Target, a MarR family protein from Bacteriovorax sp. BSW11_IV: MIMNKSGFYLNRTTITLRTVLQNFFNKRDIDLTPEQWAIMGLVWNFQDELKSKTLSEHFFRDKSTVSRNLKKLEDKELIQFNPSLEDSREKIIKATTKSKSIQKKVYKTINDVLEIAEEGISDKDLEITLKTLAKMDDNLSSYLKRGSNV

Starting nanobody (VHH): QVQLVESGGGLVQAGDSLRLSCAASGRSLSIYSIGWFRQALGKEREFVAVINRGTNLTYYTDSVKGRFTISRDNAKNTVYLQMNSLKPEDTAVYYCAREGDNYYGNIRAEETYAYWGQGTQVTVSS

Computed backbone of the complex, before any changes:
């Protein structure tokens, strides 16, 4: 798995990024894990149309894992659930006033960490890196979707 | 270096449809969030629609929901805004914008976008 250079650095960079991000969140009194931040980013941008199924598909996680993190965010009063008007069995995820009050600080913190990670890297290399990672994600996501009909 | 060019604007009557295009030169649009904003005469520029990177999620301001559709054609490096059932209050200069590199922000807010087109005029008469 991590025997080749790309697999090693992808895994290592993910671990160090999560560690630094959590340290910054703790230092700045942001009560989020990196996974919870990823969910909140979508909630803040798409709250009136965001369903838990969409989160499972986006993160390729089972519904119980997504539900557990959503419950933790609800317990922290950062999200709430409203029934969908189109289908009462579906729940729409909405950002709370409390979560909106920290949104700017969270975004600044994420961007500060990215600035550390990207120090000394040219804009050209960052764009190439982004395209490469996006293509790898597309390839792996396509593989998972072909298998999802089992 | 990204240059965005809007096209497809014009003068139409209420109830008509228009399709705006946002084409990019230089860098790809395919992995970025792309937004449409509009500015009516004497008003501040306002958010209209966005298509999110990687998720195909879209969001629309309430006044256009159900009438406008944002879409992306990665092969042509182009984003579209299909505007149906146009109303006089849709009259504005329409801008497309691409989010900045490697920065997170509210994708409905102007400050999240680093690259902007010159704008295309849409005028809807009664």

The site was mostly helical. The binder's CDR1 lay against target E127, L130 and K131, its CDR2 against F46, T54 and H58, and its CDR3 stretched from W37 and N45 to N111, L114 and E118. Numbering is sequential along each chain, not an antibody scheme. All structures and outcomes here are computed predictions that no experiment has verified.

## Design 1

Y59→E + Y104→W + G105→I was predicted to bind far more weakly than the starting baseline. Binder Y59 had rested on target F46, while binder Y104 had packed against target W37, I110 and L114. The variant had no reliable pose, so the loss could not be traced to particular contacts.

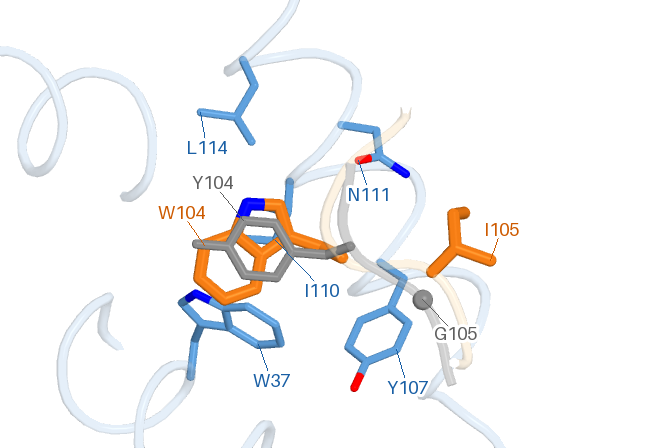
Y104→W and G105→I by target W37, I110 and L114, with old side chains gray, new ones orange and target residues blue. Only one of the repeated predictions is pictured each time, with dashes for its possible hydrogen bonds; the discussion ignores those that don't recur across predictions.

## Design 2

Y32→G + L57→R strongly disfavored binding in the model. The edits removed the ring that had touched target L130 and put a charge where leucine had met target F46 and T54. Either could have cost hydrophobic contact, but the model could not place this binder with confidence.

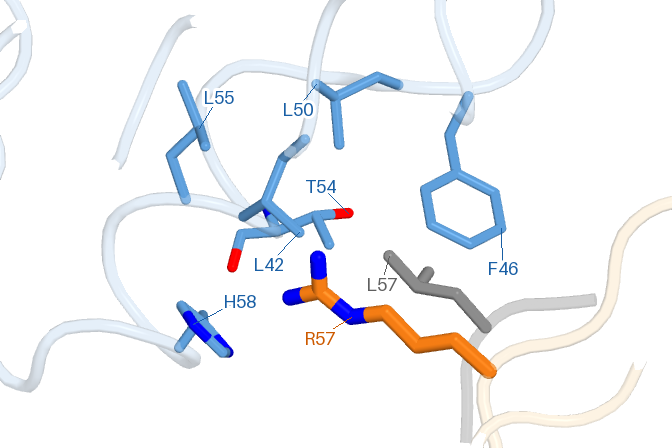
L57→R near target F46, T54 and H58, with the variant laid onto the earlier pose.

## Design 3

The predicted effect of T55→D + L57→Y was strongly negative. Binder T55 had leaned on target H58, and binder L57 on target F46 and T54. Added charge or bulk may have fitted poorly here, though the pose was too uncertain to tell.

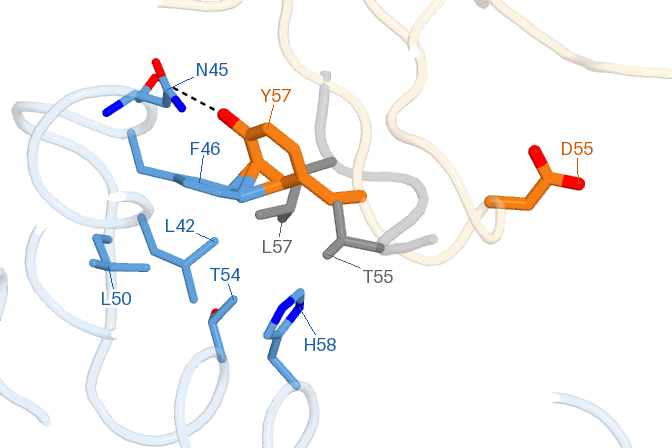
L57→Y and T55→D near target F46, T54 and H58.

## Design 4

S28→G + I31→P + Y104→L versus the baseline: predicted weaker, with no dependable pose. Binder S28 had only grazed the target, but I31 had packed against target L130 and K131. Proline restricts the backbone, and leucine lacks the reach of tyrosine, so there was more than one possible cause.

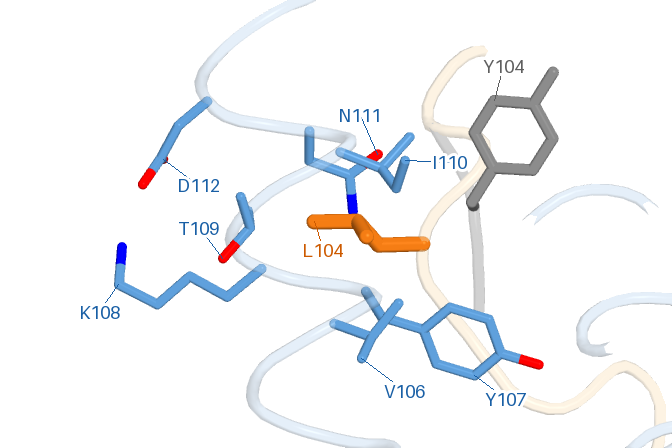
Y104→L near target Y107, I110 and N111, with the variant laid onto the earlier pose.

## Design 5

N52→F + D101→R + N106→D + I107→V likely favored complex formation, and became the baseline. Binder N52 had touched only target F46, whereas phenylalanine also reached target L42, N45 and F59, a largely nonpolar patch suited to a ring. Binder D101 had lacked a steady partner, and arginine formed a salt bridge with target E118. Binder D106 stayed peripheral, and V107 kept a backbone hydrogen bond to target N45. The edits at 52 and 101 seemed the likeliest contributors, but neither was isolated.

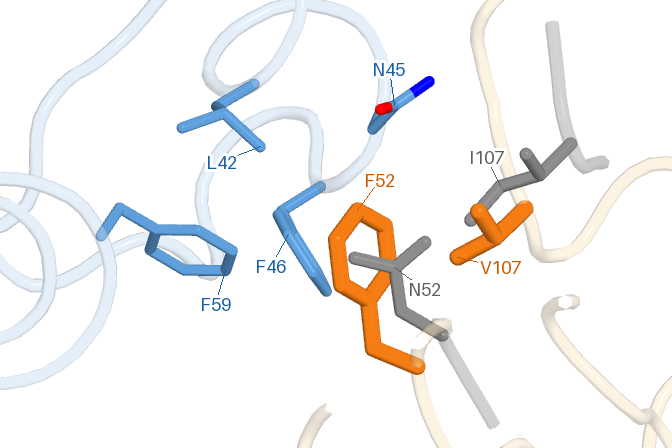
N52→F and I107→V against target L42, N45, F46 and F59.

## Design 6

R27→N + L57→N was expected to bind more weakly than the baseline. Binder position 27 lost its salt bridge to target E127. Binder L57 had covered target T54, H58 and F59, while asparagine touched only target F46. New hydrogen bonds elsewhere apparently did not compensate.

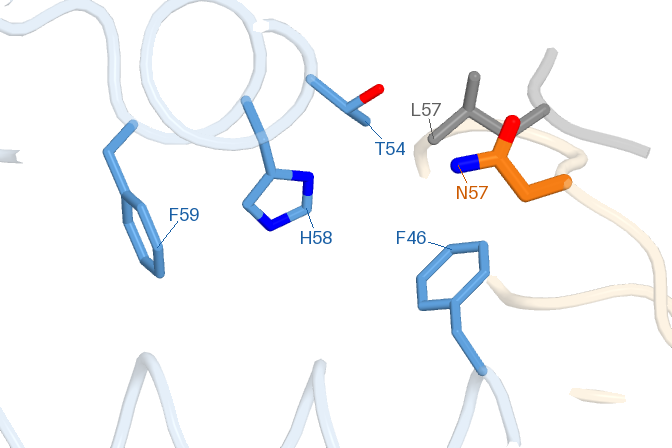
L57→N beside target F46, T54, H58 and F59.

## Design 7

R27→I + Y104→I + G105→F had a roughly neutral influence on predicted binding, and the baseline stayed. The bridge to target E127 went again. Binder Y104 had made little contact in this baseline, and isoleucine made nothing steady, but binder F105 packed against target Y107 and I110. That new packing may have offset the losses.

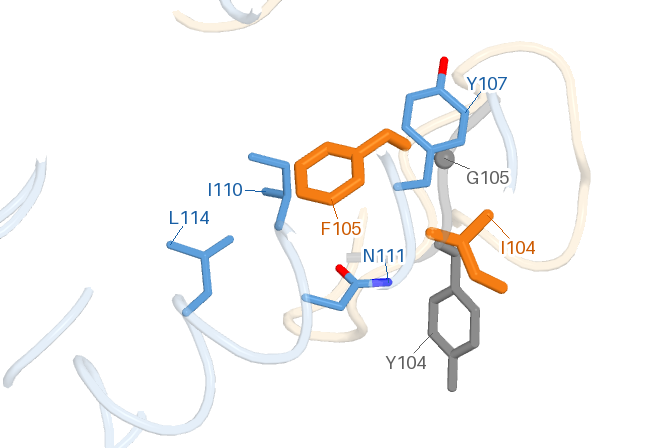
G105→F and Y104→I near target Y107, I110 and L114, with the old binder laid onto the new pose.

## Design 8

The modelled effect of I31→F + V107→I was positive, and both edits were carried forward. Binder F31 kept isoleucine's contacts with target L130 and K131 and extended to A134, plausibly because alanine leaves room for a ring on the helix surface. The restored binder I107 still held target N45, and binder Y104 regained its backbone hydrogen bond to target N111.

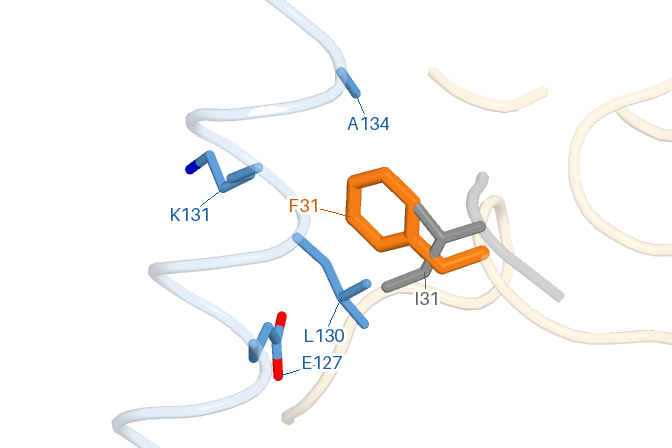
I31→F against target L130, K131 and A134.

## Design 9

F31→E + F52→V + G105→S versus the baseline: predicted much weaker. Binder E31 no longer reached target A134, and binder V52 fell short of target L42. Binder S105 gained a backbone hydrogen bond to target Q103, but that presumably could not replace two aromatic rings.

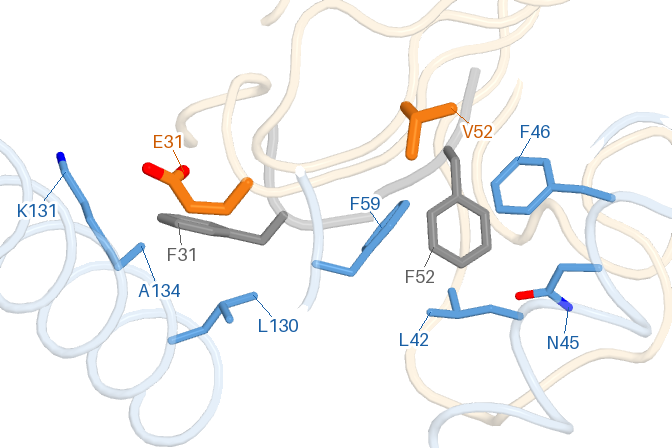
F31→E by target L130, K131 and A134, and F52→V by target L42, F46 and F59.

## Design 10

F31→E + I107→Q + R108→K likely disfavored complex formation. Binder Q107 added a hydrogen bond to target N45, and binder K108 traded contacts with target W44 and Q47 for a salt bridge to E49. Binder E31 again lost target A134 and formed no bridge with K131. Exposed polar pairs compete with water, which may be why the gains fell short.

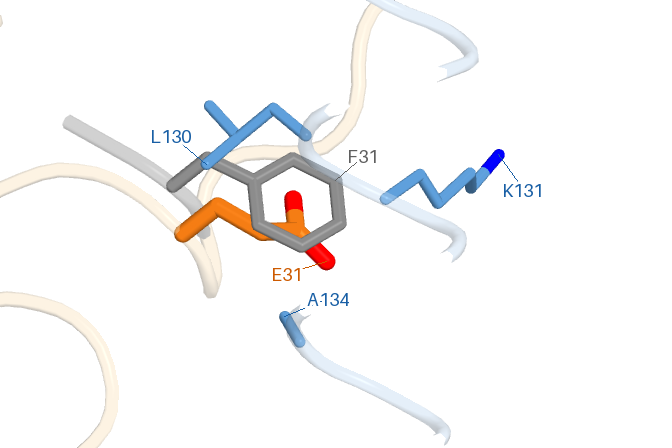
F31→E beside target L130, K131 and A134.

## Design 11

R27→I + D106→E was predicted to bind about as strongly as the baseline, which was kept. Binder position 27 gave up its contacts with target K124 and E127, while 106 still only brushed the surface. As in design 7, the salt bridge to target E127 looked dispensable.

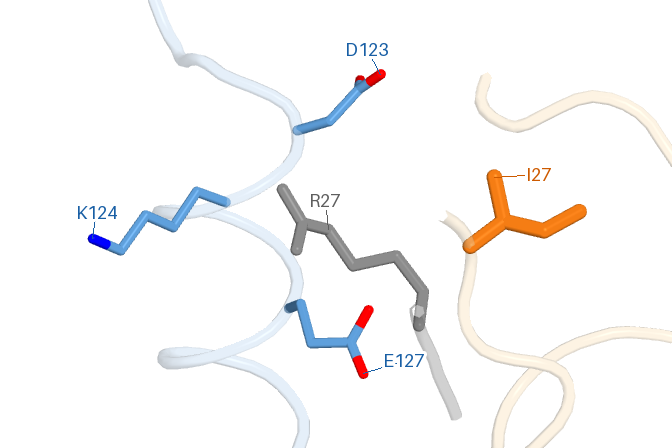
R27→I near target D123, K124 and E127.

## Design 12

L57→D + Y103→E + R108→H heavily disfavored predicted binding and shifted the pose. Binder D57 kept target F46 but lost T54, H58 and F59. Binder E103 hardly reached target N111, where tyrosine had packed, and binder H108 hydrogen-bonded to target N45 and Q47. A carboxylate beside the target's aromatic patch was a plausible liability, since shielding it from water is costly.

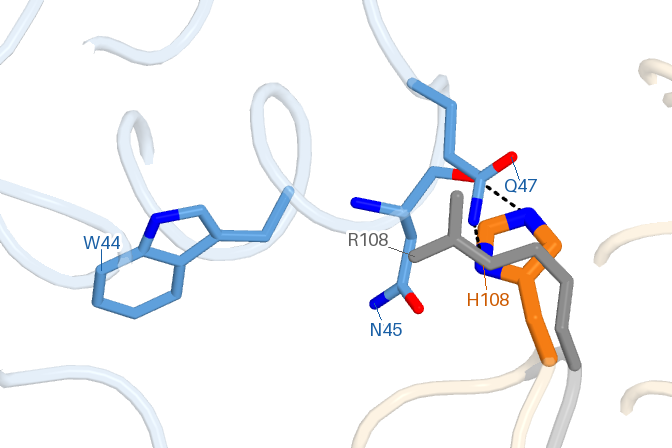
R108→H by target W44, N45 and Q47.

## Design 13

The computed effect of Y59→E + R101→K + G105→T + D106→I was strongly negative. Binder R101 had bridged target E118 and D123 and hydrogen-bonded to the backbone of I121 and S122. Lysine kept only the D123 bridge and L126 packing, suggesting that charge alone could not replace arginine's several donors. Binder E59 lost target Q47 and the like-charged E49. Binder T105 made little contact, and I106 picked up target Q103.

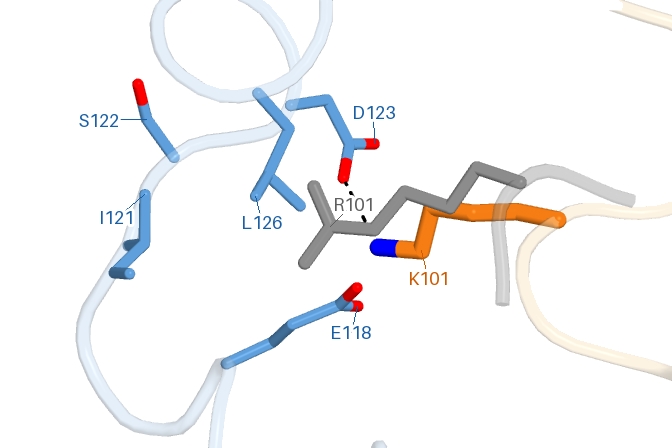
R101→K among target E118, I121, S122, D123 and L126.

## Design 14

S33→T + Y103→S versus the baseline: predicted about equivalent, so neither was adopted here. Binder position 33 had no steady contact before or after. Serine at 103 gave up tyrosine's packing on target N111, which suggested that this ring contributed little.

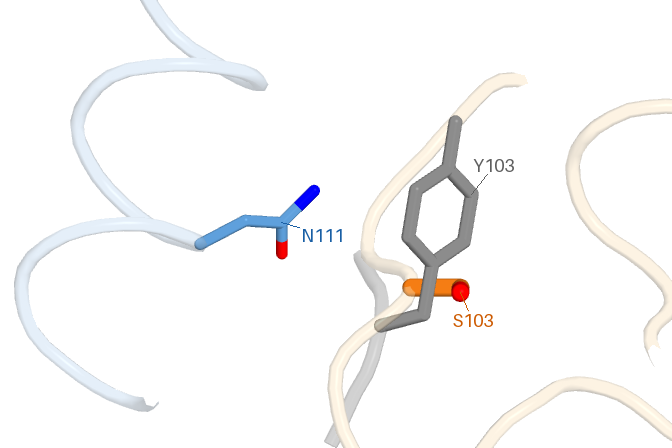
Y103→S beside target N111.

## Design 15

F31→H + R101→F + Y103→S + D106→M likely disfavored complex formation by a wide margin. Binder F101 packed against target D123 and L126 but could make none of arginine's polar bonds. Binder H31 kept only target A134, and M106's new packing on target W44, N45, Q103 and Y107 did not rescue the design. Binder S103 had no steady contact, but design 14 had tolerated serine, pointing suspicion toward 31 and 101.

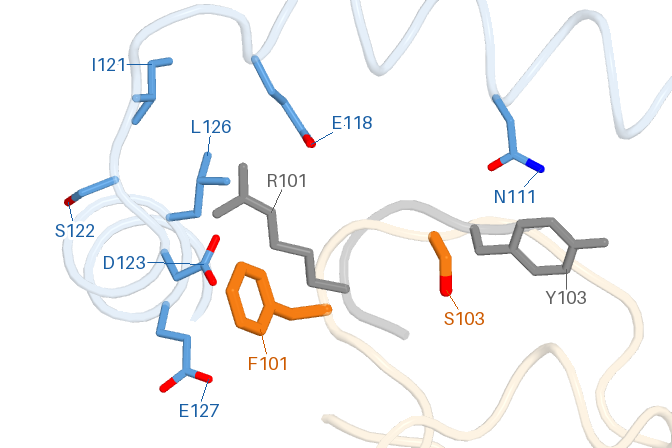
R101→F and Y103→S near target N111, E118, D123 and L126.

## Design 16

R101→E + N102→G + I107→V was modelled as binding more weakly than the baseline. Binder E101 had no steady contact, consistent with repulsion from target E118 and D123. The pose shifted, and binder Y104 left target W37 and I110. Binder position 102 remained marginal, and V107 still held target N45.

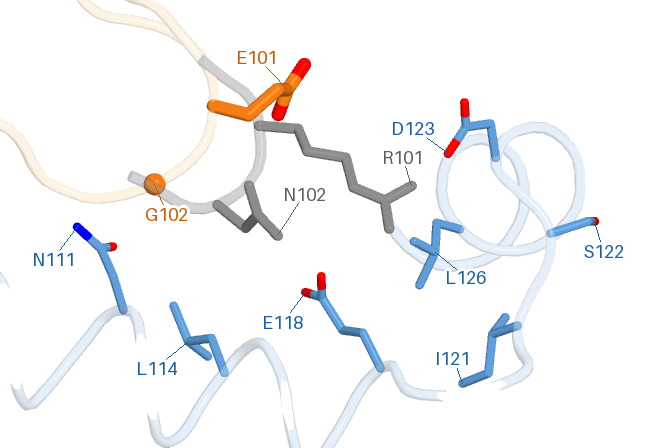
R101→E and N102→G near target N111, L114, E118 and D123.

## Design 17

N102→F + I107→L had about no net influence on predicted binding and was not kept. Binder F102 packed against target N111, L114 and E115, where asparagine had made only glancing contact. However, binder L107 lacked the backbone hydrogen bond to target N45, and binder Y103 replaced Y104 on target W37. The gains and losses may simply have cancelled.

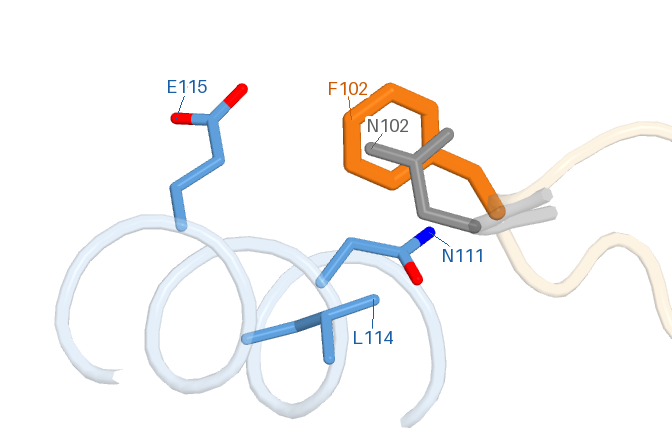
N102→F against target N111, L114 and E115, with the old binder laid onto the new pose.

## Design 18

The predicted effect of L57→H + Y59→F + Y103→S was positive, making this the new baseline. Binder H57 kept target F46 and F59 but lost T54 and H58. The binder's own F59 kept target F46 and E49 but lost Q47, and S103 scarcely met target N111. Elsewhere, binder F52 and G105 regained contact with target N45. Better seating of the rings around target F46 was possible, but the contacts did not clearly explain the gain.

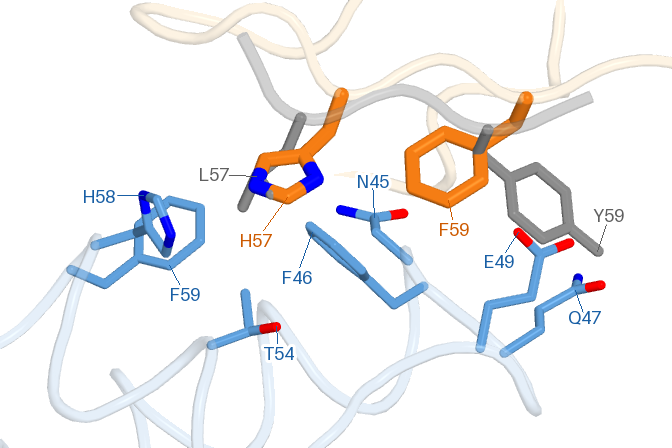
L57→H and Y59→F around target F46, E49 and F59.

## What the predictions favor

Design 18 was the best overall, with a confidently modelled interface and far better predicted binding than the start. It carried I31→F + N52→F + L57→H + Y59→F + D101→R + Y103→S + N106→D.

Final sequence: QVQLVESGGGLVQAGDSLRLSCAASGRSLSFYSIGWFRQALGKEREFVAVIFRGTNHTFYTDSVKGRFTISRDNAKNTVYLQMNSLKPEDTAVYYCAREGRNSYGDIRAEETYAYWGQGTQVTVSS

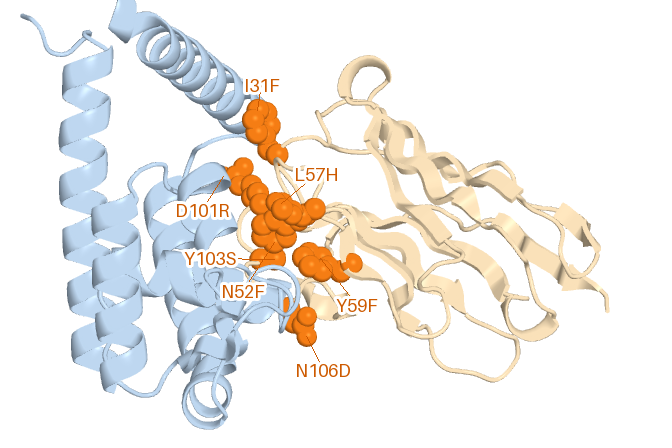
The final complex, with the target pale blue, the binder pale orange and side chains that differ from the start as orange spheres.

Edits always came in groups, so these preferences are inferences. The predictions favored phenylalanine at binder 52 against target L42, F46 and F59, flanked by histidine or leucine at 57 and an aromatic ring at 59. They also favored phenylalanine at binder 31, over target L130, K131 and A134, and arginine at 101, whose charge and donors matched target E118, D123 and the backbone between them.

The best design also kept binder Y104 against target W37, I110 and L114, and backbone hydrogen bonds to target N45 from binder G105 and I107. Binder positions 27, 33, 102, 103 and 106 looked more forgiving. The edits to avoid were acidic side chains at binder 31, 57, 59 or 101, a smaller residue at 52, and any tested replacement of R101, all of which appeared only in designs predicted to bind more weakly.